# Fitting a nanobody to an Archaeoglobi metal-binding protein

A histidine sits among the hydrophobic side chains of a helical surface on this metal-binding protein from Archaeoglobi, offering both a ring to pack against and nitrogens for hydrogen bonding. The binder designed against it was a 120-residue nanobody.

Target sequence: MQKEEVVVLHLVLFHVKRILEEAGIANGHFRAYENLGISPVNINRSKSDHKKAVLLLCKGIAEVFRTNQAKLLQNPRIKESIEMAKIIAH

Starting nanobody: EVQLAESGGGLVEPGGSLRLSCAASGRVSRIYGMGWGRQAPGKQRELVATIFKFGETMYVDSVKGRFTISRDNAKNTVYLQMNSLKPEDTAVYYCNAIYRTDDGRLKLSWGQGTQVTVSS

Modelled complex:
Amino acid sequence: MQKEEVVVLHLVLFHVKRILEEAGIANGHFRAYENLGISPVNINRSKSDHKKAVLLLCKGIAEVFRTNQAKLLQNPRIKESIEMAKIIAH
Amino acid sequence: EVQLAESGGGLVEPGGSLRLSCAASGRVSRIYGMGWGRQAPGKQRELVATIFKFGETMYVDSVKGRFTISRDNAKNTVYLQMNSLKPEDTAVYYCNAIYRTDDGRLKLSWGQGTQVTVSS
């Protein structure tokens, strides 16, 4: 992936994190991401920094999904955002 | 592709306000988010504000509480209301769009920019 694609993915996954937080089901699963301290608006951070942020966001989303799968799939905002992120990650 | 047209830049005194507009055209049905970046002379471009498809917003810390992004979905247009402007806000402001290309990739595209100058 080129750097711009990684940054765009970081933006989309951050948005998914915000949706999960507003739904009250994030449950601390994004602590590692938050400790990293890399915001998607900081587009001048390295490609490697953004890749690490993306991986931590994916990990947190997977944990939320594992424990709340039926609820998550019924939310059209979450479903669409995850589908968009999956296409890019592959 | 998506085409972006910015307007609303200008010269304003410190403490003043400006409202930027950006209309998207082309393949707008695939837009996931729109927003604004800026580039001051001799500096790297930075993101300023983003509004996502479902209305969630994000701001860089230096503009929080002063800038507001909003959207008119019927017109595929986003606005940046910039209040309490400071000289350090002087930059070329670029509209951007997050969208899916025809071959399925997620892309961040930029407009041509509009100059904002905050000068005492």
């Amino acid at each position: 992936m080129q750097k711009e694609e990684v940054v765009v993915l970081h933006l989309v996954l951050f948005h998914v994190k915000r949706i999960l937080e507003e739904a009250g089901i994030a449950n601390g699963h994004f602590r590692a991401y938050e400790n990293l301290g890399i915001s998607p608006v900081n587009i001048n951070r390295s490609k490697s920094d953004h890749k690490k942020a993306v991986l931590l966001l994916c990990k947190g989303i997977a944990e939320v999904f594992r424990t709340n799968q039926a609820k998550l799939l019924q939310n059209p905002r979450i479903k669409e955002s995850i589908e968009m992120a999956k296409i890019i990650a592959h | 592709e998506v085409q972006l047209a910015e307007s609303g830049g200008g010269l304003v005194e410190p403490g003043g306000s400006l409202r930027l507009s950006c209309a998207a055209s082309g393949r707008v049905s695939r837009i996931y988010g729109m927003g604004w970046g800026r580039q001051a002379p001799g500096k790297q471009r930075e993101l300023v504000a983003t509004i996502f498809k479902f209305g969630e917003t994000m701001y860089v810390d230096s503009v929080k509480g002063r800038f507001t992004i909003s959207r008119d979905n019927a017109k595929n247009t986003v606005y940046l209301q910039m209040n309490s402007l400071k000289p350090e806000d002087t930059a070329v402001y670029y509209c951007n769009a997050i969208y899916r290309t025809d071959d399925g990739r997620l892309k961040l595209s930029w407009g041509q920019g509009t100059q904002v100058t905050v000068s005492s």

Numbering runs sequentially along each chain, without an antibody scheme. All structures and binding effects here are model predictions, and experiments might show otherwise.

At the start, the nanobody's Y32, F52 and E56 surrounded that histidine, target H15. CDR3 lay across target V8, M84, I87 and I88, while framework residues met the target's 39–44 loop. Each round changed the reference, meaning the best design up to that point.

## Round 1: F52→Y/F54→W/L106→I

Predicted affinity rose with F52→Y/F54→W/L106→I, and this design became the reference. In CDR2, Y52 kept the packing on target H15 and added a hydrogen bond to the L11 backbone, which phenylalanine's side chain cannot make. W54 stayed on target R77 but exchanged E80 for P76. In CDR3, I106 traded target V8 and V12 for I87, keeping M84 and I88. Nanobody R100 also gained a salt bridge to target E83. No single change can take the credit.

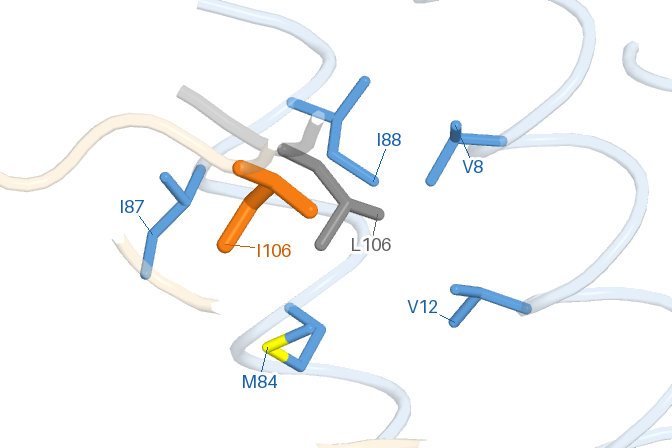
L106→I near target V8, V12, M84, I87 and I88, with the old side chain gray, the new one orange and target residues blue. These views use one predicted model apiece and draw its polar contacts as dashes; the text goes by what most predictions agree on, which may be fewer bonds.

## Round 2: I98→V

I98→V is expected to reduce affinity sharply. This CDR3 isoleucine had packed against target L11, whereas valine only grazed V8 and M84. Framework L47 lost its contact with target L11 too. One carbon fewer probably left the side chain too short to fill the space.

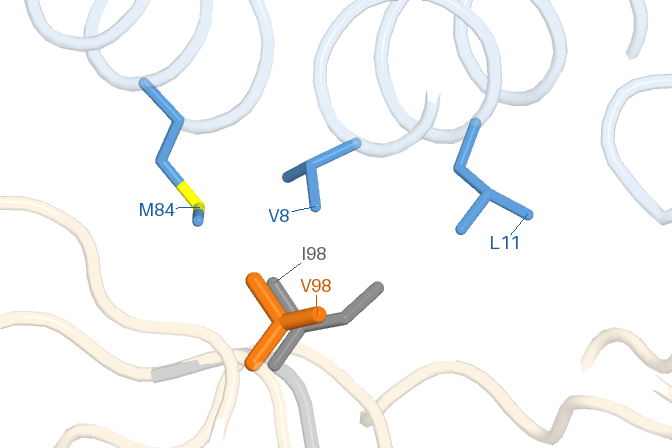
I98→V with target V8, L11 and M84.

## Round 3: R100→L

With R100→L in CDR3, predicted affinity was much lower. Leucine preserved the packing on target I87 but could not form the salt bridge to E83. Nearby, nanobody I106 lost target I87 and picked up V8, so the cost may reflect rearranged packing as well as lost charge.

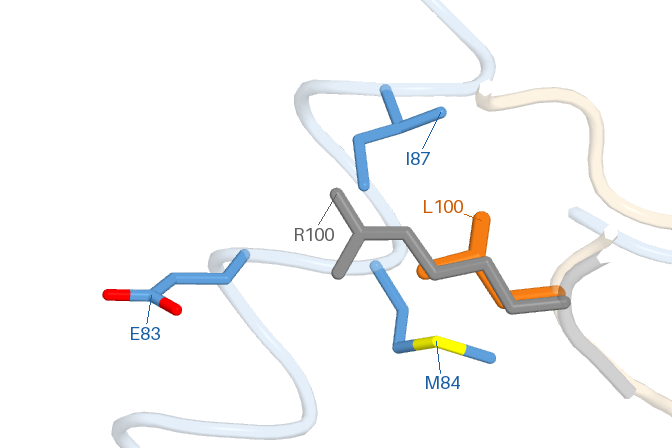
R100→L beside target E83, M84 and I87.

## Round 4: W54→M/R100→Y/L108→A

W54→M/R100→Y/L108→A brought a steep fall in predicted affinity. The original residues had met target P76 and R77, E83 and I87, and E4 and V8, respectively. The variant could not be placed reliably on the target, leaving no new contacts to interpret.

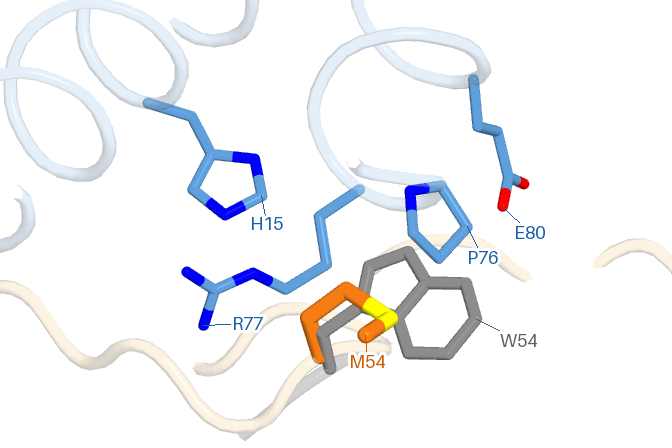
W54→M laid onto the earlier design's pose, with target H15, P76, R77 and E80.

## Round 5: Y32→K

Predicted affinity fell a long way with Y32→K. The CDR1 tyrosine had packed on target V12, E80, S81 and M84 and hydrogen-bonded to H15 and S81. Lysine retained only M84, and nanobody Y52 and K53 lost their hydrogen bond and salt bridge, respectively. A flexible chain seems a poor substitute for a rigid, hydroxyl-tipped ring here.

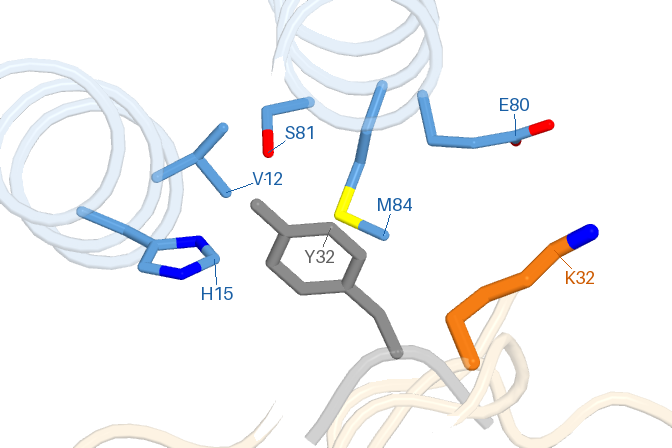
Y32→K among target V12, H15, E80, S81 and M84.

## Round 6: Y32→M/M58→I/L108→Y

The combination Y32→M/M58→I/L108→Y is expected to reduce affinity greatly. M32 reached target M84 and I88 without tyrosine's hydrogen bonds. In CDR2, I58 held target F14 and V41 but dropped P40, while Y108 met E4 and V8 as leucine had. Losing Y32 is a plausible cause, though the other changes may have contributed.

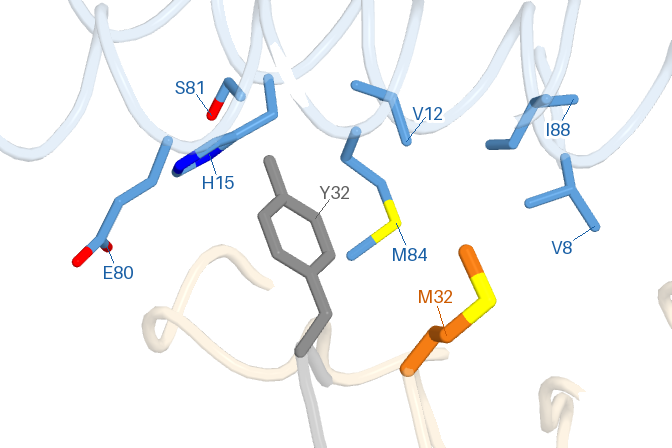
Y32→M with target V8, V12, H15, E80, S81, M84 and I88.

## Round 7: L108→F

For L108→F in CDR3, predicted affinity was far lower. Phenylalanine kept target E4 and V8, reached L11 and added a backbone hydrogen bond to E4. However, nanobody I98 lost target L11, and Y32 stopped packing on target S81. The bulky ring may have gained its contacts at other residues' expense.

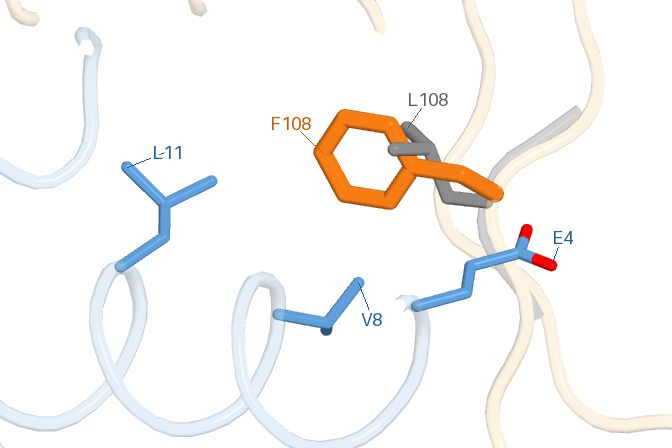
L108→F against target E4, V8 and L11.

## Round 8: Y52→K

Y52→K lowered predicted affinity. Lysine still lay against target H15, but the hydrogen bond to the L11 backbone disappeared, and nanobody I98 moved from target L11 to V8. Touching the histidine was apparently not enough.

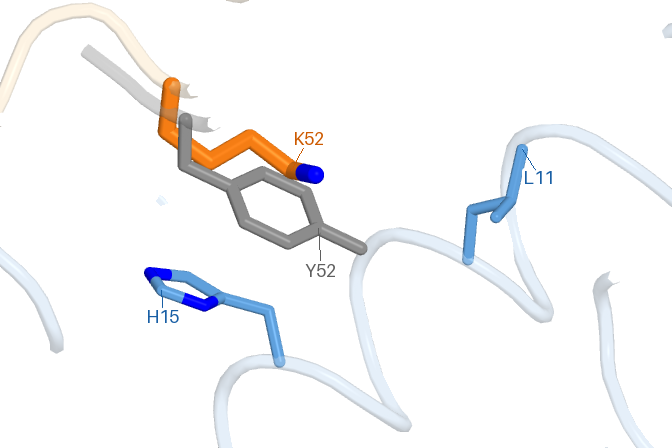
Y52→K beside target L11 and H15.

## Round 9: Y52→E

Predicted affinity also fell with Y52→E. Glutamate packed on target H15 and formed a salt bridge with R77, but gave up the bond to the L11 backbone. Nanobody Y32 lost its hydrogen bond to target H15 as well. The new charge pair seemingly could not repay those losses.

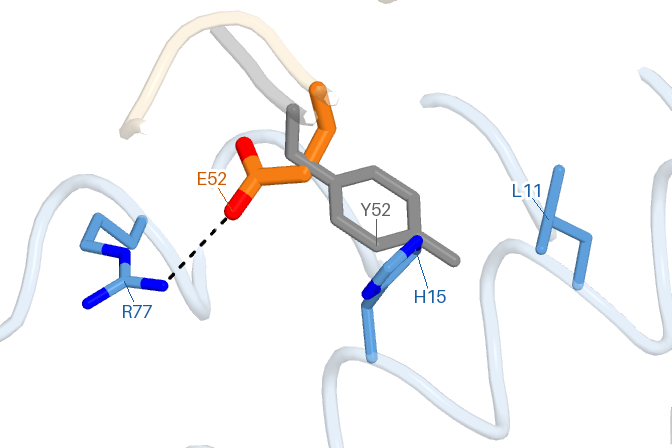
Y52→E with target L11, H15 and R77.

## Round 10: Y32→R

Y32→R is expected to reduce affinity substantially. Like lysine, arginine kept only target M84 from tyrosine's contacts. The nanobody shifted on the target, and its Y52 hydrogen bond and K53 salt bridge broke, suggesting that Y32 helps hold CDR2 in place.

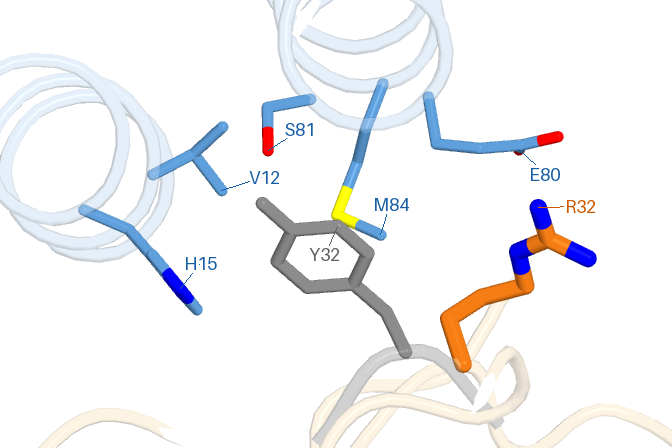
Y32→R among target V12, H15, E80, S81 and M84.

## Round 11: L108→M

L108→M left predicted affinity about the same, and the reference kept leucine. Methionine packed on the same target residues, E4 and V8, so a flexible aliphatic chain appears acceptable here. The salt bridge from nanobody R100 to target E83 vanished, which argues that it was not essential.

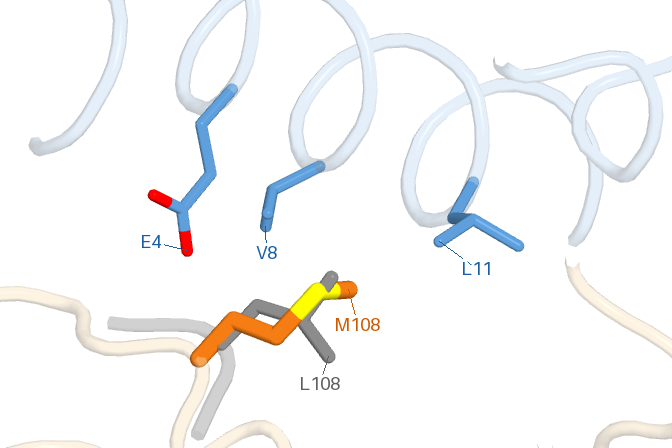
L108→M near target E4, V8 and L11.

## Round 12: G33→L

With G33→L, predicted affinity was higher, and the change entered the reference. This CDR1 glycine had made no consistent target contact, and leucine only brushed L11. Nanobody V60 and L108 even lost target V41 and V8, respectively. The contacts do not explain the gain, though replacing glycine might steady the backbone beside Y32.

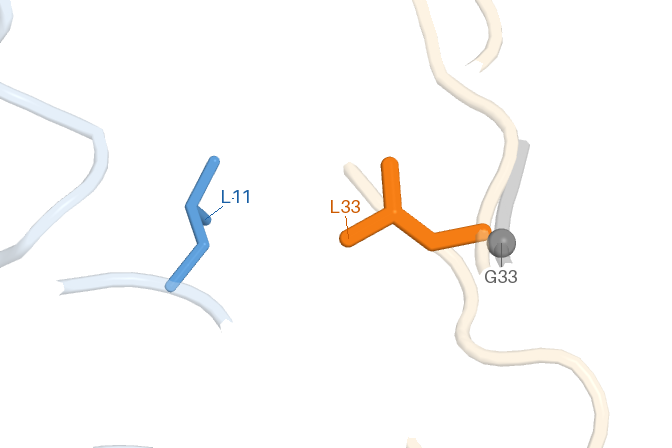
G33→L next to target L11.

## Round 13: Y32→L/R100→F/R105→P

Predicted affinity dropped heavily with Y32→L/R100→F/R105→P. L32 packed on target V12 and M84 but lacked the hydrogen bonds. F100 gave up target E83 and covered M84, I87 and I88, while nanobody I106 lost M84 and I87, perhaps crowded out. Position 105 in CDR3 went from grazing target I87 to no lasting contact. The individual effects cannot be separated.

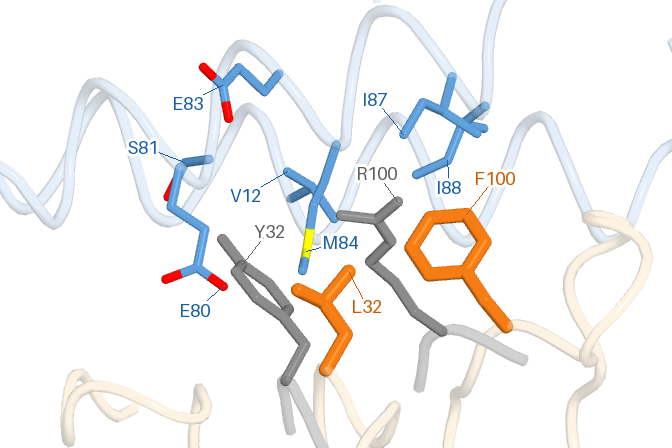
Y32→L and R100→F with target V12, E80, S81, E83, M84, I87 and I88.

## Round 14: W54→F/E56→D/I106→L

After W54→F/E56→D/I106→L, predicted affinity was much lower. Positions 54 and 106 reverted to their starting residues, with F54 trading target H15 for E80 and L106 trading I87 for V8. In CDR2, E56 had hydrogen-bonded to target H15 and paired with R77, whereas the shorter aspartate paired with R18. Thinner coverage of the histidine may have been part of the cost.

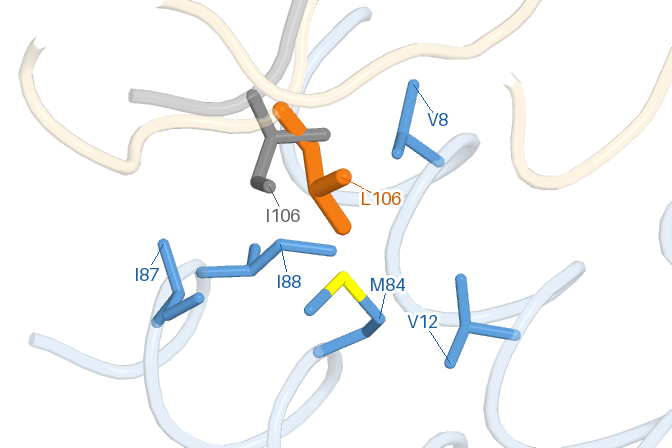
I106→L near target V8, V12, M84, I87 and I88.

## Round 15: T50→S

T50→S in CDR2 is expected to reduce affinity by a wide margin. Threonine had only skimmed target L11 and V41. Serine gained a hydrogen bond to target H15, and nanobody L33 also packed there. These contacts leave the fall unexplained, although threonine's methyl group may support the nanobody's own structure.

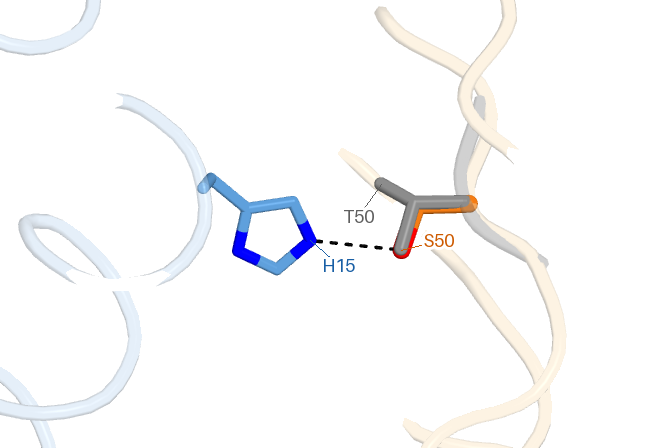
T50→S near target H15, with the old binder laid onto the new pose.

## Round 16: Y52→L

Predicted affinity fell sharply with Y52→L. Leucine kept target H15 but lost both the packing on L11 and the hydrogen bond to its backbone. New contacts from nanobody T50, M58 and V60 did not compensate. Lysine and glutamate had lost the same bond, pointing to the value of tyrosine's reach and hydroxyl.

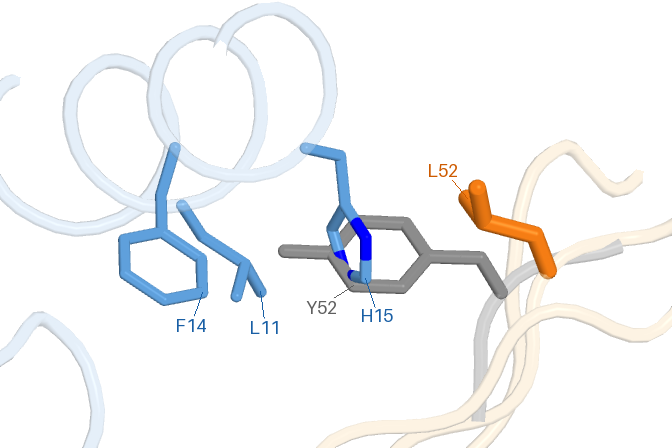
Y52→L with target L11, F14 and H15.

## Round 17: E56→S/T57→Y/I106→V

E56→S/T57→Y/I106→V gave far lower predicted affinity. S56 lost target H15 and the salt bridge to R77, while CDR2 position 57 moved its backbone hydrogen bonding from target R18 to H15 and R77. The smaller V106 kept target I88 and gained V8 but lost M84 and I87. The whole nanobody shifted, making blame hard to assign.

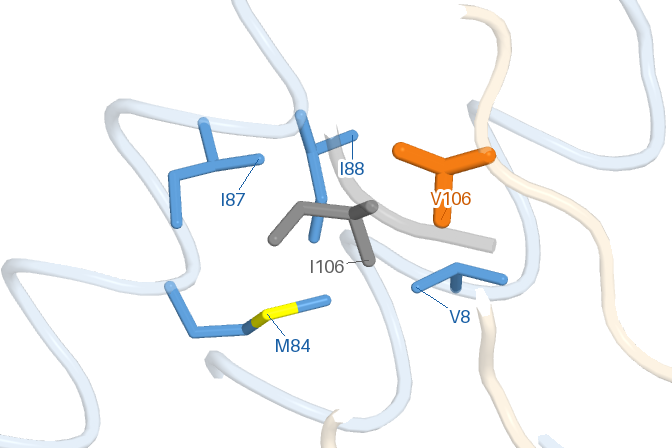
I106→V with target V8, M84, I87 and I88.

## Round 18: M58→L

M58→L is expected to enhance affinity, and it was carried forward. Leucine packed on target F14, P40 and V41, just as methionine had. Framework V60 regained target V41, while nanobody Y32 lost target E80. The less flexible leucine may fit this hydrophobic patch better, but the contacts differed too little to be sure.

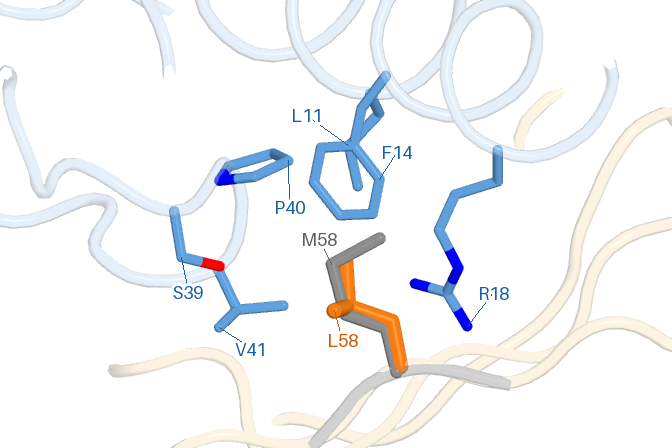
M58→L with target L11, F14, R18, S39, P40 and V41.

## The resulting design

The best design overall carried G33→L/F52→Y/F54→W/M58→L/L106→I. Its predicted affinity was much higher than the starting nanobody's, and its interface was modelled with confidence.

Final nanobody: EVQLAESGGGLVEPGGSLRLSCAASGRVSRIYLMGWGRQAPGKQRELVATIYKWGETLYVDSVKGRFTISRDNAKNTVYLQMNSLKPEDTAVYYCNAIYRTDDGRIKLSWGQGTQVTVSS

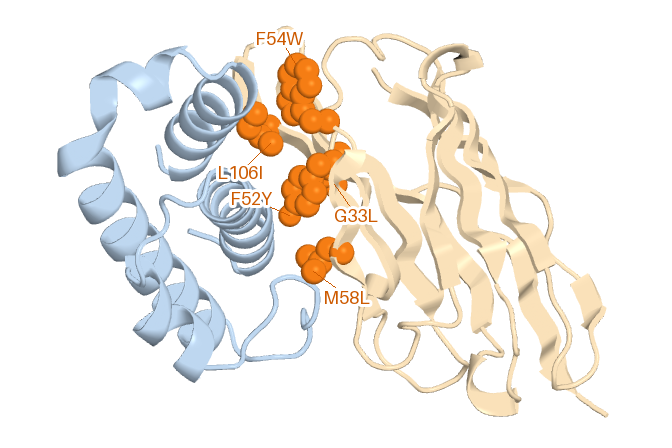
The whole final complex, with the target pale blue, the binder pale orange and side chains that differ from the start as orange spheres.

## What this target wants

The predictions favor tyrosines at nanobody positions 32 and 52, where they combine packing with hydrogen bonds: Y32 to target H15 and S81, and Y52 to the L11 backbone. Around them, W54 covered target H15 and R77, while K53 paired with target E80 and E56 with R18 and R77, though none of these was tested alone.

The hydrophobic surface appears to want closely fitted aliphatic side chains: leucine at 58 against target F14, P40 and V41, isoleucine at 98 near V8 and L11, and leucine or methionine at 108. I106 covered target M84, I87 and I88, but was only varied alongside other changes. The predictions also prefer leucine to glycine at 33 and arginine to leucine at 100.

They argue against replacing either tyrosine with a charged or aliphatic residue, trimming I98 or T50, or placing an aromatic ring at 108. An added hydrogen bond or salt bridge was no guarantee of higher predicted affinity.